Designing a Minibinder Against tRNA (guanine-N(7)-)-methyltransferase

The target, tRNA (guanine-N(7)-)-methyltransferase: MVWRQKKTFWLEIGFGAGEHLAWLAARNPDTGFIGCEPYLNGVAALLSQISADGLTNVKIFPDDARLLIARLAPASLSRIILLFPDPWPKKRHHKRRFVSSQMVMSFAKLLVDAGEFRFATDHAALARWTLWHMQAEPRMHWLAEGPNDWREQPKDWLETRYEQKTRAMGKRPIFLRYERLPRNGAKDIPLKVS

The 80-residue starting binder: MKKLKKIIKKLLKKDFDLNIEEGEEYKEELDELFDEEEDDDEKFLIAAIQAAIFIKTQGANADEKQKKNAKKFLKNLQEE

Modelled complex:
Amino acid sequence: MVWRQKKTFWLEIGFGAGEHLAWLAARNPDTGFIGCEPYLNGVAALLSQISADGLTNVKIFPDDARLLIARLAPASLSRIILLFPDPWPKKRHHKRRFVSSQMVMSFAKLLVDAGEFRFATDHAALARWTLWHMQAEPRMHWLAEGPNDWREQPKDWLETRYEQKTRAMGKRPIFLRYERLPRNGAKDIPLKVS
Amino acid sequence: MKKLKKIIKKLLKKDFDLNIEEGEEYKEELDELFDEEEDDDEKFLIAAIQAAIFIKTQGANADEKQKKNAKKFLKNLQEE
Repeated sequence: MVWRQKKTFWLEIGFGAGEHLAWLAARNPDTGFIGCEPYLNGVAALLSQISADGLTNVKIFPDDARLLIARLAPASLSRIILLFPDPWPKKRHHKRRFVSSQMVMSFAKLLVDAGEFRFATDHAALARWTLWHMQAEPRMHWLAEGPNDWREQPKDWLETRYEQKTRAMGKRPIFLRYERLPRNGAKDIPLKVS
Repeated sequence: MKKLKKIIKKLLKKDFDLNIEEGEEYKEELDELFDEEEDDDEKFLIAAIQAAIFIKTQGANADEKQKKNAKKFLKNLQEE
């Protein structure tokens, strides 16, 4: 199946060695997958997996995802996936965190109606940072109705190597899922916030 | 943990009828508990309660689904 015939696209930001992205692509052959990863050893690992599994629905952007996100068309993605990004725990480094007001506005722009943003971390302060930035974006709806919704891995999910390391250390990952609310014309005007 | 349970009970007793100033006071109290807590799961539980307070007090433009989820979320926390 050729790339241009696909109608559904998912983006994984920082796919690492690519085991999660490759697993998803194999199970969703009608979906186009876009992976962003600036670490070339991770890109090489994913390329080997693509060749080994004969995957034809994966494209790689071997650079900072922000560069690709700036070029993508509105309402072009059904999922955006950000797993175990660098937490940058020191206050002076918080500007390095991937989730920012601008990135959250971009997620709302890029996701189709009912499209999902999925996030995972083992660092509670980063999870709070993400929660606070996401809640300031009215077009994105947090799907949690109780603690089990962030304590339990989503159903269509492969446990990553980072996730395995986190559990081996006796820690629980935190899983956040957000849904893009439907566009209603005037309500779809992007927010300009400082 | 006992301090957090008391805050949850107070919030539910008020049915989250908080003004912005009251919401900020709870947020500050919860910030202290967040900083004191060492367990990441409990730290994030505190953060989730802060988010629910924000939705109920400063989320005037939040849609009806978000407001309903925030109320349901807090009820589910008490039952644990």

The site combines a target helix bearing A124, R128, L131, W132 and Q135 with a strand bearing H141 and W142, which leads through a loop to W150 and R151. The binder meets it with helices 2, 3 and 4. All structures and outcomes here are computed, and none is measured.

Each step is compared with the working design, the best so far. From here on, residues belong to the binder unless marked as the target's.

1. Is D41P/Q50N/N76E/E80K likely to strengthen binding? Prediction: No, it probably weakens it greatly. In the starting design, D41 and E80 form salt bridges with target R151, while Q50 hydrogen-bonds to target R128 and N76 to the backbone of target E145. The variant cannot be placed reliably, but removing both acids beside an arginine plausibly spoils the charge match.

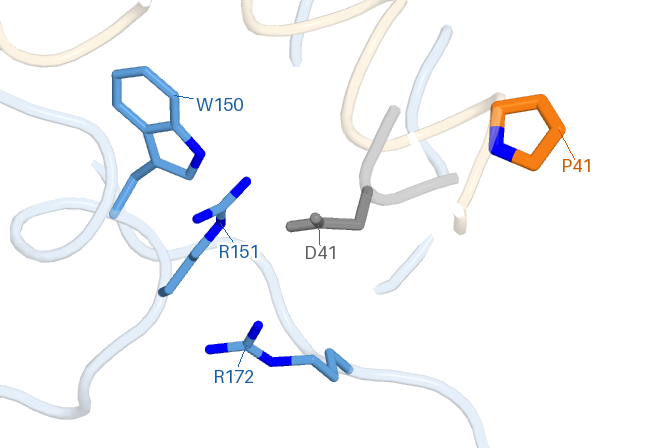
D41P, laid onto the earlier pose near target W150, R151 and R172, with the old side chain gray, the new one orange and target residues blue. Each close-up shows one of several predicted models, with close polar atoms joined by dashes; the discussion ignores those that don't recur across predictions.

2. With K27L/F34Y/F54R/D63V, does the binder become less sticky toward the target? Prediction: No, about equally sticky. Y34 adds a hydrogen bond to the backbone of target A125, and R54 adds one to target Q135. However, position 27 leaves target W132, position 63 only grazes target L181, and two salt bridges disappear elsewhere. Gains and losses may cancel, and the starting design stays.

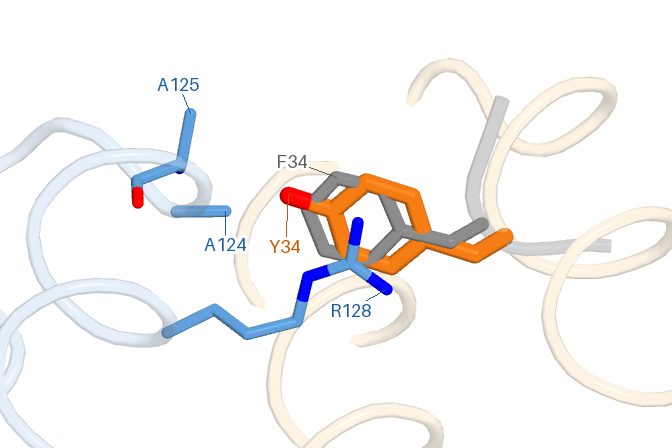
F34Y beside target A124, A125 and R128.

3. Which word fits the binding of D31G/A47I/A48Q/A51V, stronger or weaker? Prediction: Much weaker. D31 normally pairs with target R128, and the three alanines of helix 3 lie against target R128, L131, W142 and W150. No dependable pose emerges, so crowding of this close-fitting face by larger side chains is only an inference.

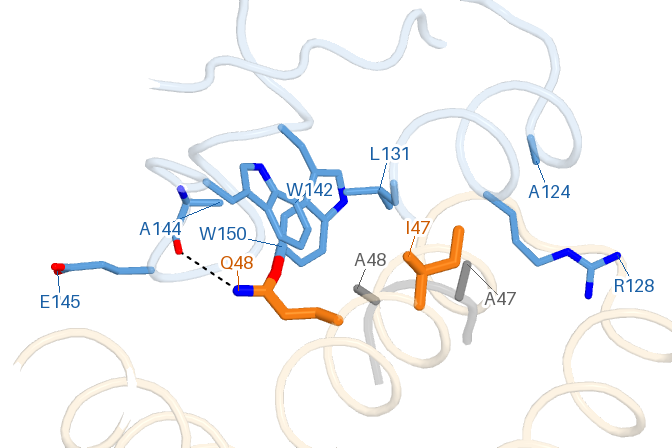
A48Q and A47I among target R128, L131, W142 and W150.

4. Does A48W/Q66F/K72L/N76H improve binding, or is it a liability? Prediction: It is a serious liability. W48 touches target W142 but loses target W150. On helix 4, F66 gives up a hydrogen bond to the backbone of target M140, and L72 a salt bridge with target E145. H76 trades the backbone of target E145 for a bond to target R151, which apparently cannot compensate.

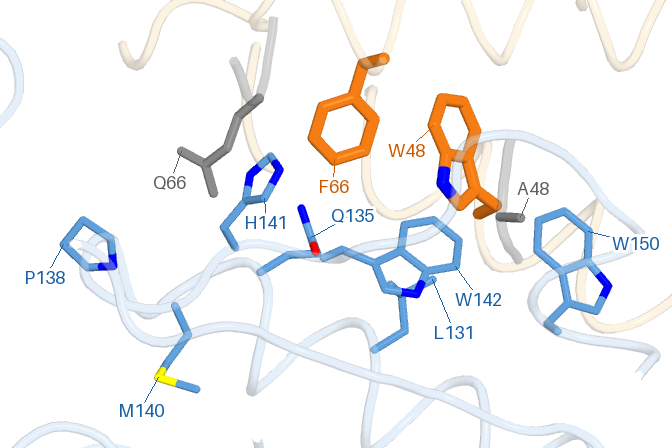
A48W and Q66F with target Q135, M140, H141, W142 and W150.

5. With N69H, is binding tightened or loosened? Prediction: Tightened, by the look of it. On helix 4, N69 hydrogen-bonds to target H141. The histidine instead rests against target H141 and W142 and bonds to the backbone of target W142 and A144, suggesting that a polar ring suits this stretch of exposed backbone. Elsewhere, the A60 and N61 backbones reach target K187 and F54 meets target L191, although two salt bridges and a Q66 hydrogen bond go. N69H joins the working design.

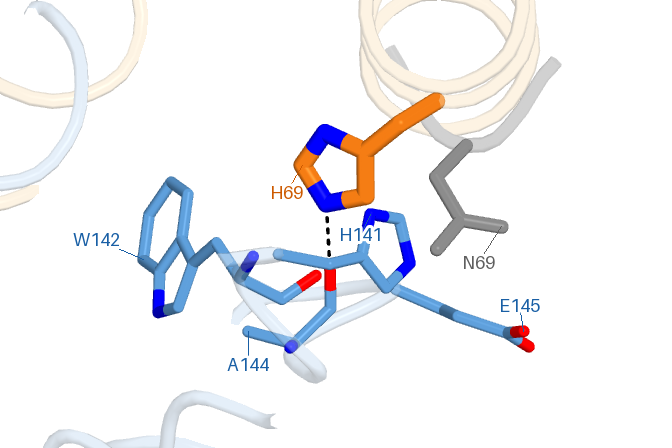
N69H beside target H141, W142, A144 and E145.

6. How would you characterise the outcome of L45R? Prediction: Impaired binding. Both side chains reach from helix 3 to target W150, but leucine may cover that ring better, having no charge to bury. The contacts with target K187 and L191 also vanish, so the cause is uncertain. L45 stays.

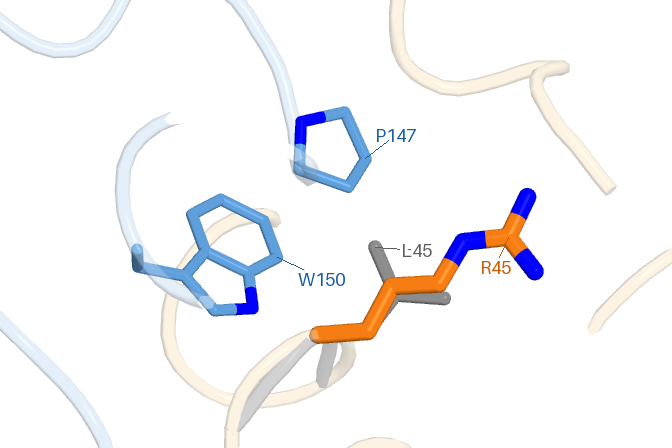
L45R near target P147 and W150.

7. Is D40S/A48L/A51V/A62Q likely to strengthen binding? Prediction: No, it probably weakens it sharply. S40 trades contact with target A124 for a bond to the backbone of target R172, and Q62 merely brushes target Q135. L48 and V51 touch more target residues than the alanines do, yet the contacts with target K187 and L191 are lost. Their bulk may shift how helix 3 sits.

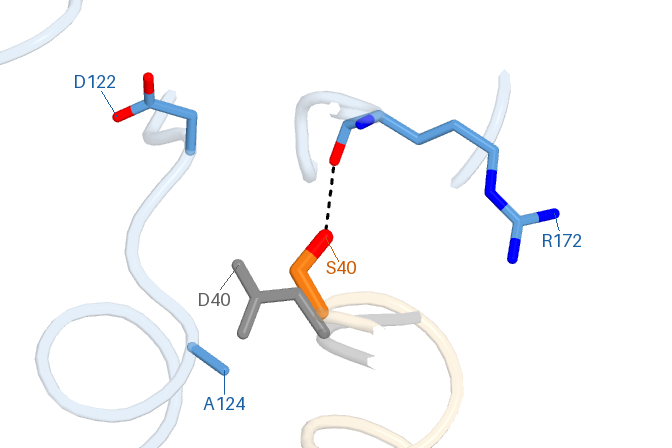
D40S with target D122, A124 and R172.

8. Does D41E/Q50N/F73H/N76L make the binder less sticky? Prediction: Yes, far less sticky. E41 pairs with target R151 and R172, but the shorter N50 loses the hydrogen bond to target R128. H73 gives up target W150, as do L45 and A48, while L76 replaces a hydrogen bond with packing that includes this tryptophan. Disturbing the fit around the ring could explain part of the loss.

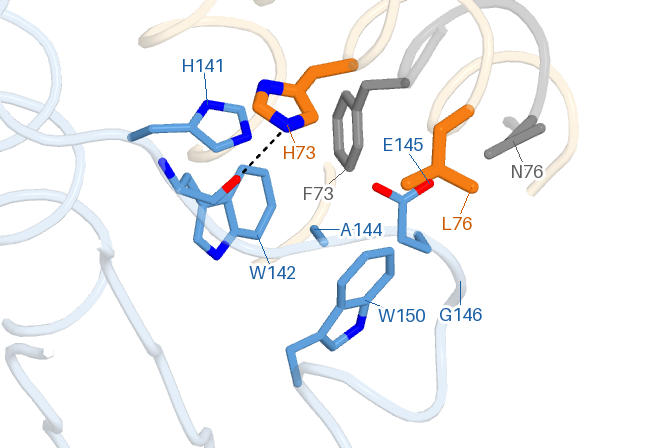
F73H and N76L among target W142, A144, E145 and W150.

9. Is binding stronger or weaker with F34W/F54W/A60Y/H69I? Prediction: Weaker. W34 finds no new partners, W54 moves to target Q135, and Y60 makes no lasting contact. The I69 side chain cannot hydrogen-bond to the backbone of target W142 and A144, a plausible cost, though not isolated here.

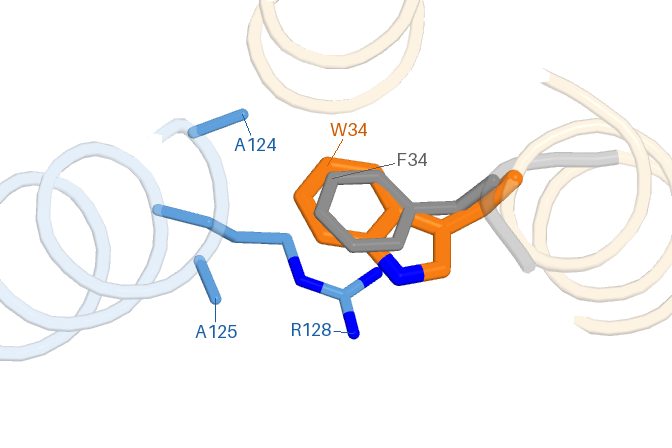
F34W beside target A124, A125 and R128.

10. Is D40T/D41E/F54S/H69N an improvement or a liability for binding? Prediction: A liability. T40 adds contact with target I174, and E41 preserves the links to target W150 and R151. But little S54 hardly reaches the target, and N69 exchanges two bonds to the target backbone for one to target H141. Undoing step 5 probably contributes.

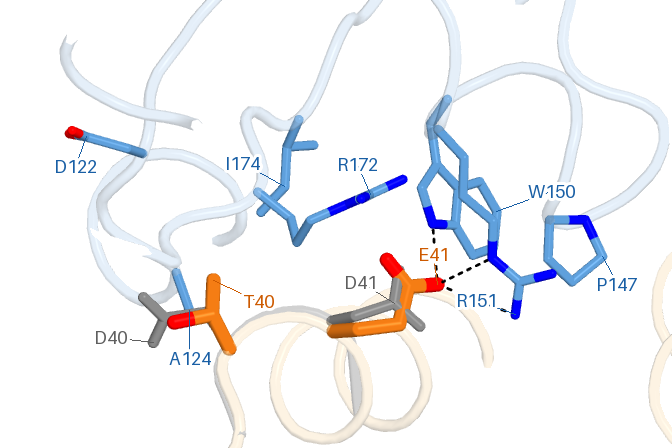
D40T and D41E with target A124, W150, R151 and I174.

11. Does Q58I tighten or loosen binding? Prediction: It seems to loosen it. Q58, on helix 3, rests against target L191, whereas isoleucine finds no regular partner. F54 also leaves target L191, and the bonds to target K187 go. A longer, polar side chain may suit this edge better.

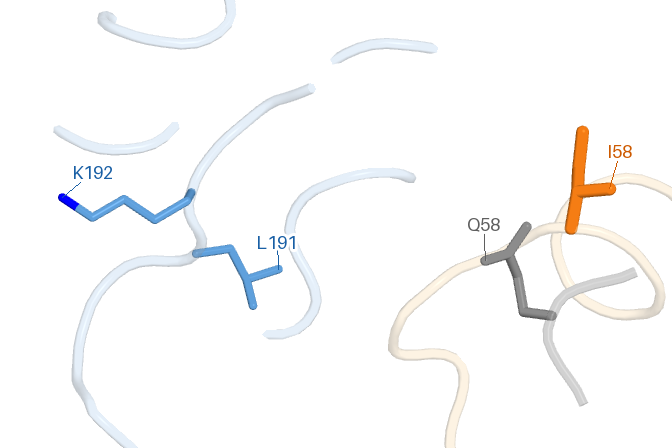
Q58I near target L191 and K192.

12. What is the binding outcome of A48Y/F54Q/I55H/F73T? Prediction: Severely impaired binding. F73 spans target W142, E145, G146 and W150; threonine bonds to the backbone of target E145 and touches target P147, but misses both tryptophans. Q54 and H55 hold no steady contacts, and Y48 adds bulk without new partners. Poorer aromatic packing is a likely contributor.

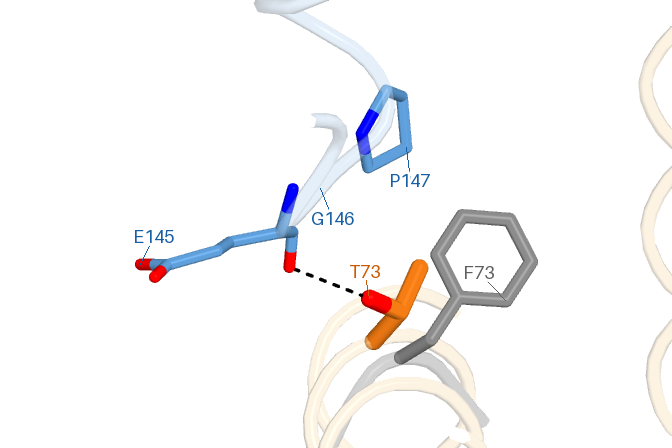
F73T near target E145, G146 and P147, with the old binder laid onto the new pose.

13. Is F44H/Q50N/F54V/H69Q likely to strengthen binding? Prediction: No, it probably weakens it greatly. F44 occupies a hydrophobic pocket formed by target A127, L131, W142, W150, I174 and L176, where histidine may be too polar. The hydrogen bonds of Q50 and H69 are also at risk, but the variant's pose is too uncertain to show what breaks.

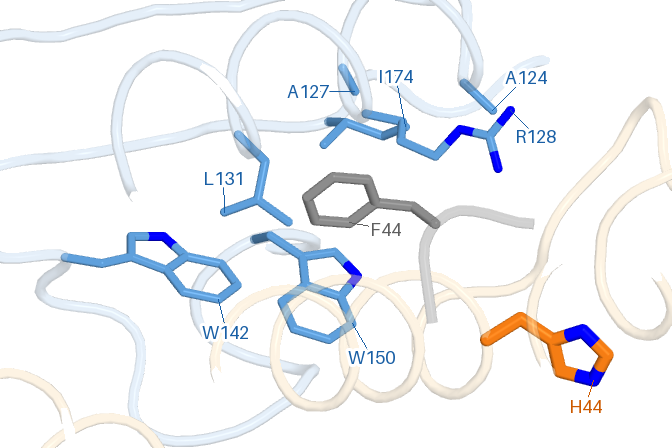
F44H, laid onto the earlier pose among target A127, L131, W142, W150 and I174.

14. With D40E/F44M/F54R/I55L, does the binder become less sticky? Prediction: No, it becomes stickier. E40 hydrogen-bonds to the backbone of target A124. R54 bonds to that of target W132 and lies along target Q135 and A136, while A51 gains a backbone bond to target Q135, which L55 only skims. Flexible M44 keeps hydrophobic contact with target W142, W150 and I174. The new bonds may outweigh those lost with target K187, though no substitution earns the credit alone. All four enter the working design.

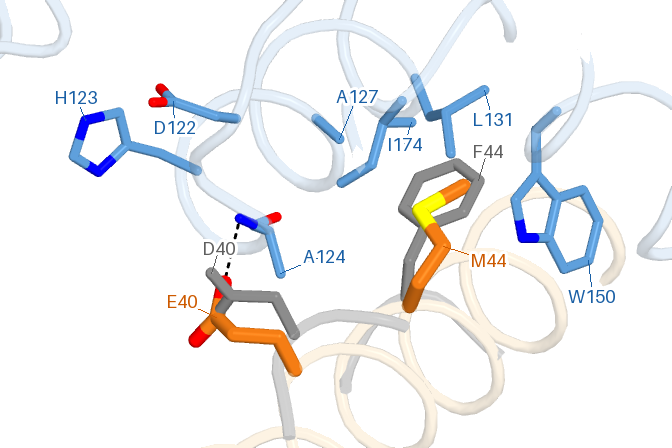
F44M and D40E with target A124, A127, L131, W150 and I174.

15. Stronger or weaker: how does K27L/D31S/Q58R/D63T bind? Prediction: Stronger. Where Q58 now scarcely reaches the target, R58 bonds to the backbone of target Q135 and lies against target A136 and P138. L27 keeps contact with target W132, while S31 loses the salt bridge to target R128 and T63 leaves target L181. Arginine's reach is an appealing explanation, but it is not tested alone. All four carry forward.

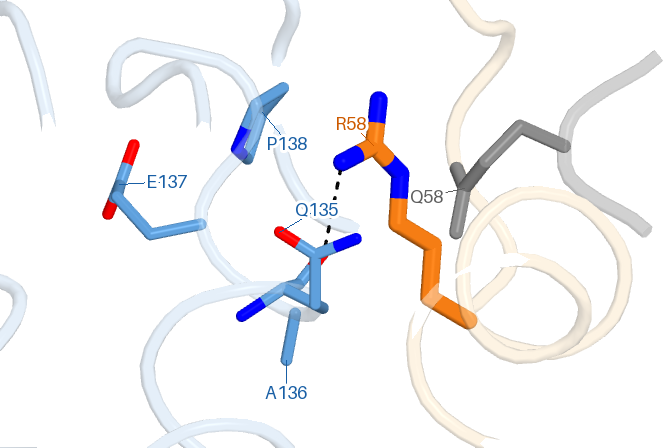
Q58R beside target Q135, A136, E137 and P138, with the old binder laid onto the new pose.

16. Does F34Y/R54K/R58Q/H69N improve binding, or is it a liability? Prediction: It is a major liability. Y34 gains a bond to the backbone of target A125, but K54, Q58 and N69 surrender the bonds to the backbone of target W132, Q135, W142 and A144. Lysine keeps the charge without the bond, suggesting that arginine's shape matters. The working design stays.

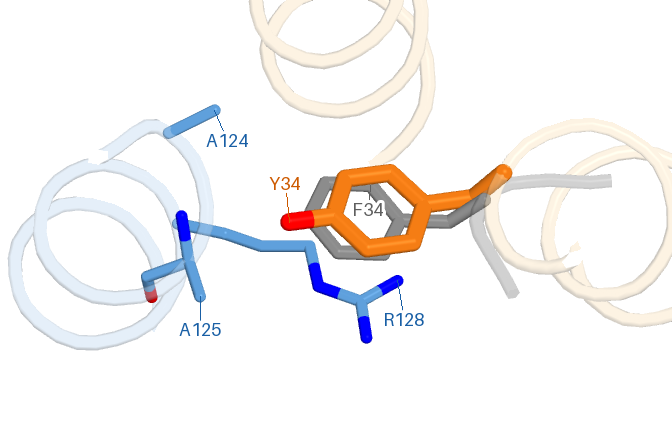
F34Y with target A124, A125 and R128.

The best design comes from step 15, carries K27L/D31S/D40E/F44M/F54R/I55L/Q58R/D63T/N69H, and is predicted to bind far better than the start, with a confidently modelled interface.

Its sequence: MKKLKKIIKKLLKKDFDLNIEEGEEYLEELSELFDEEEDEDEKMLIAAIQAAIRLKTRGANATEKQKKHAKKFLKNLQEE

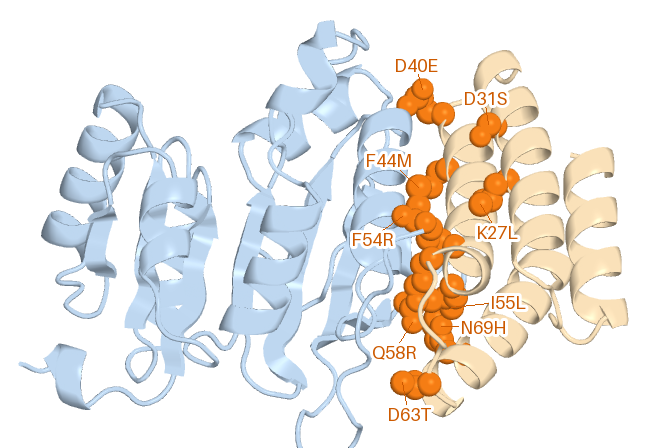
The final complex, with the target pale blue, the binder pale orange and side chains that differ from the start as orange spheres.

What, then, does this target want? The predictions favor a hydrophobic centre, with M44, L45, F73 and L77 around target W150, and small A48 and A51 close against target W142. F34 and Q50 flank it at target R128. Around that centre, they favor side chains that hydrogen-bond to the target backbone: histidine at 69, the only gain shown in isolation, and, with less certainty, glutamate at 40 and arginine at 54 and 58.

They disfavor arginine at 45 and isoleucine at 58, each tested alone. Enlarging 48 or 51, shortening Q50, replacing H69, or putting polar residues at 44 or 73 also accompanies weaker predicted binding every time, although always alongside other substitutions.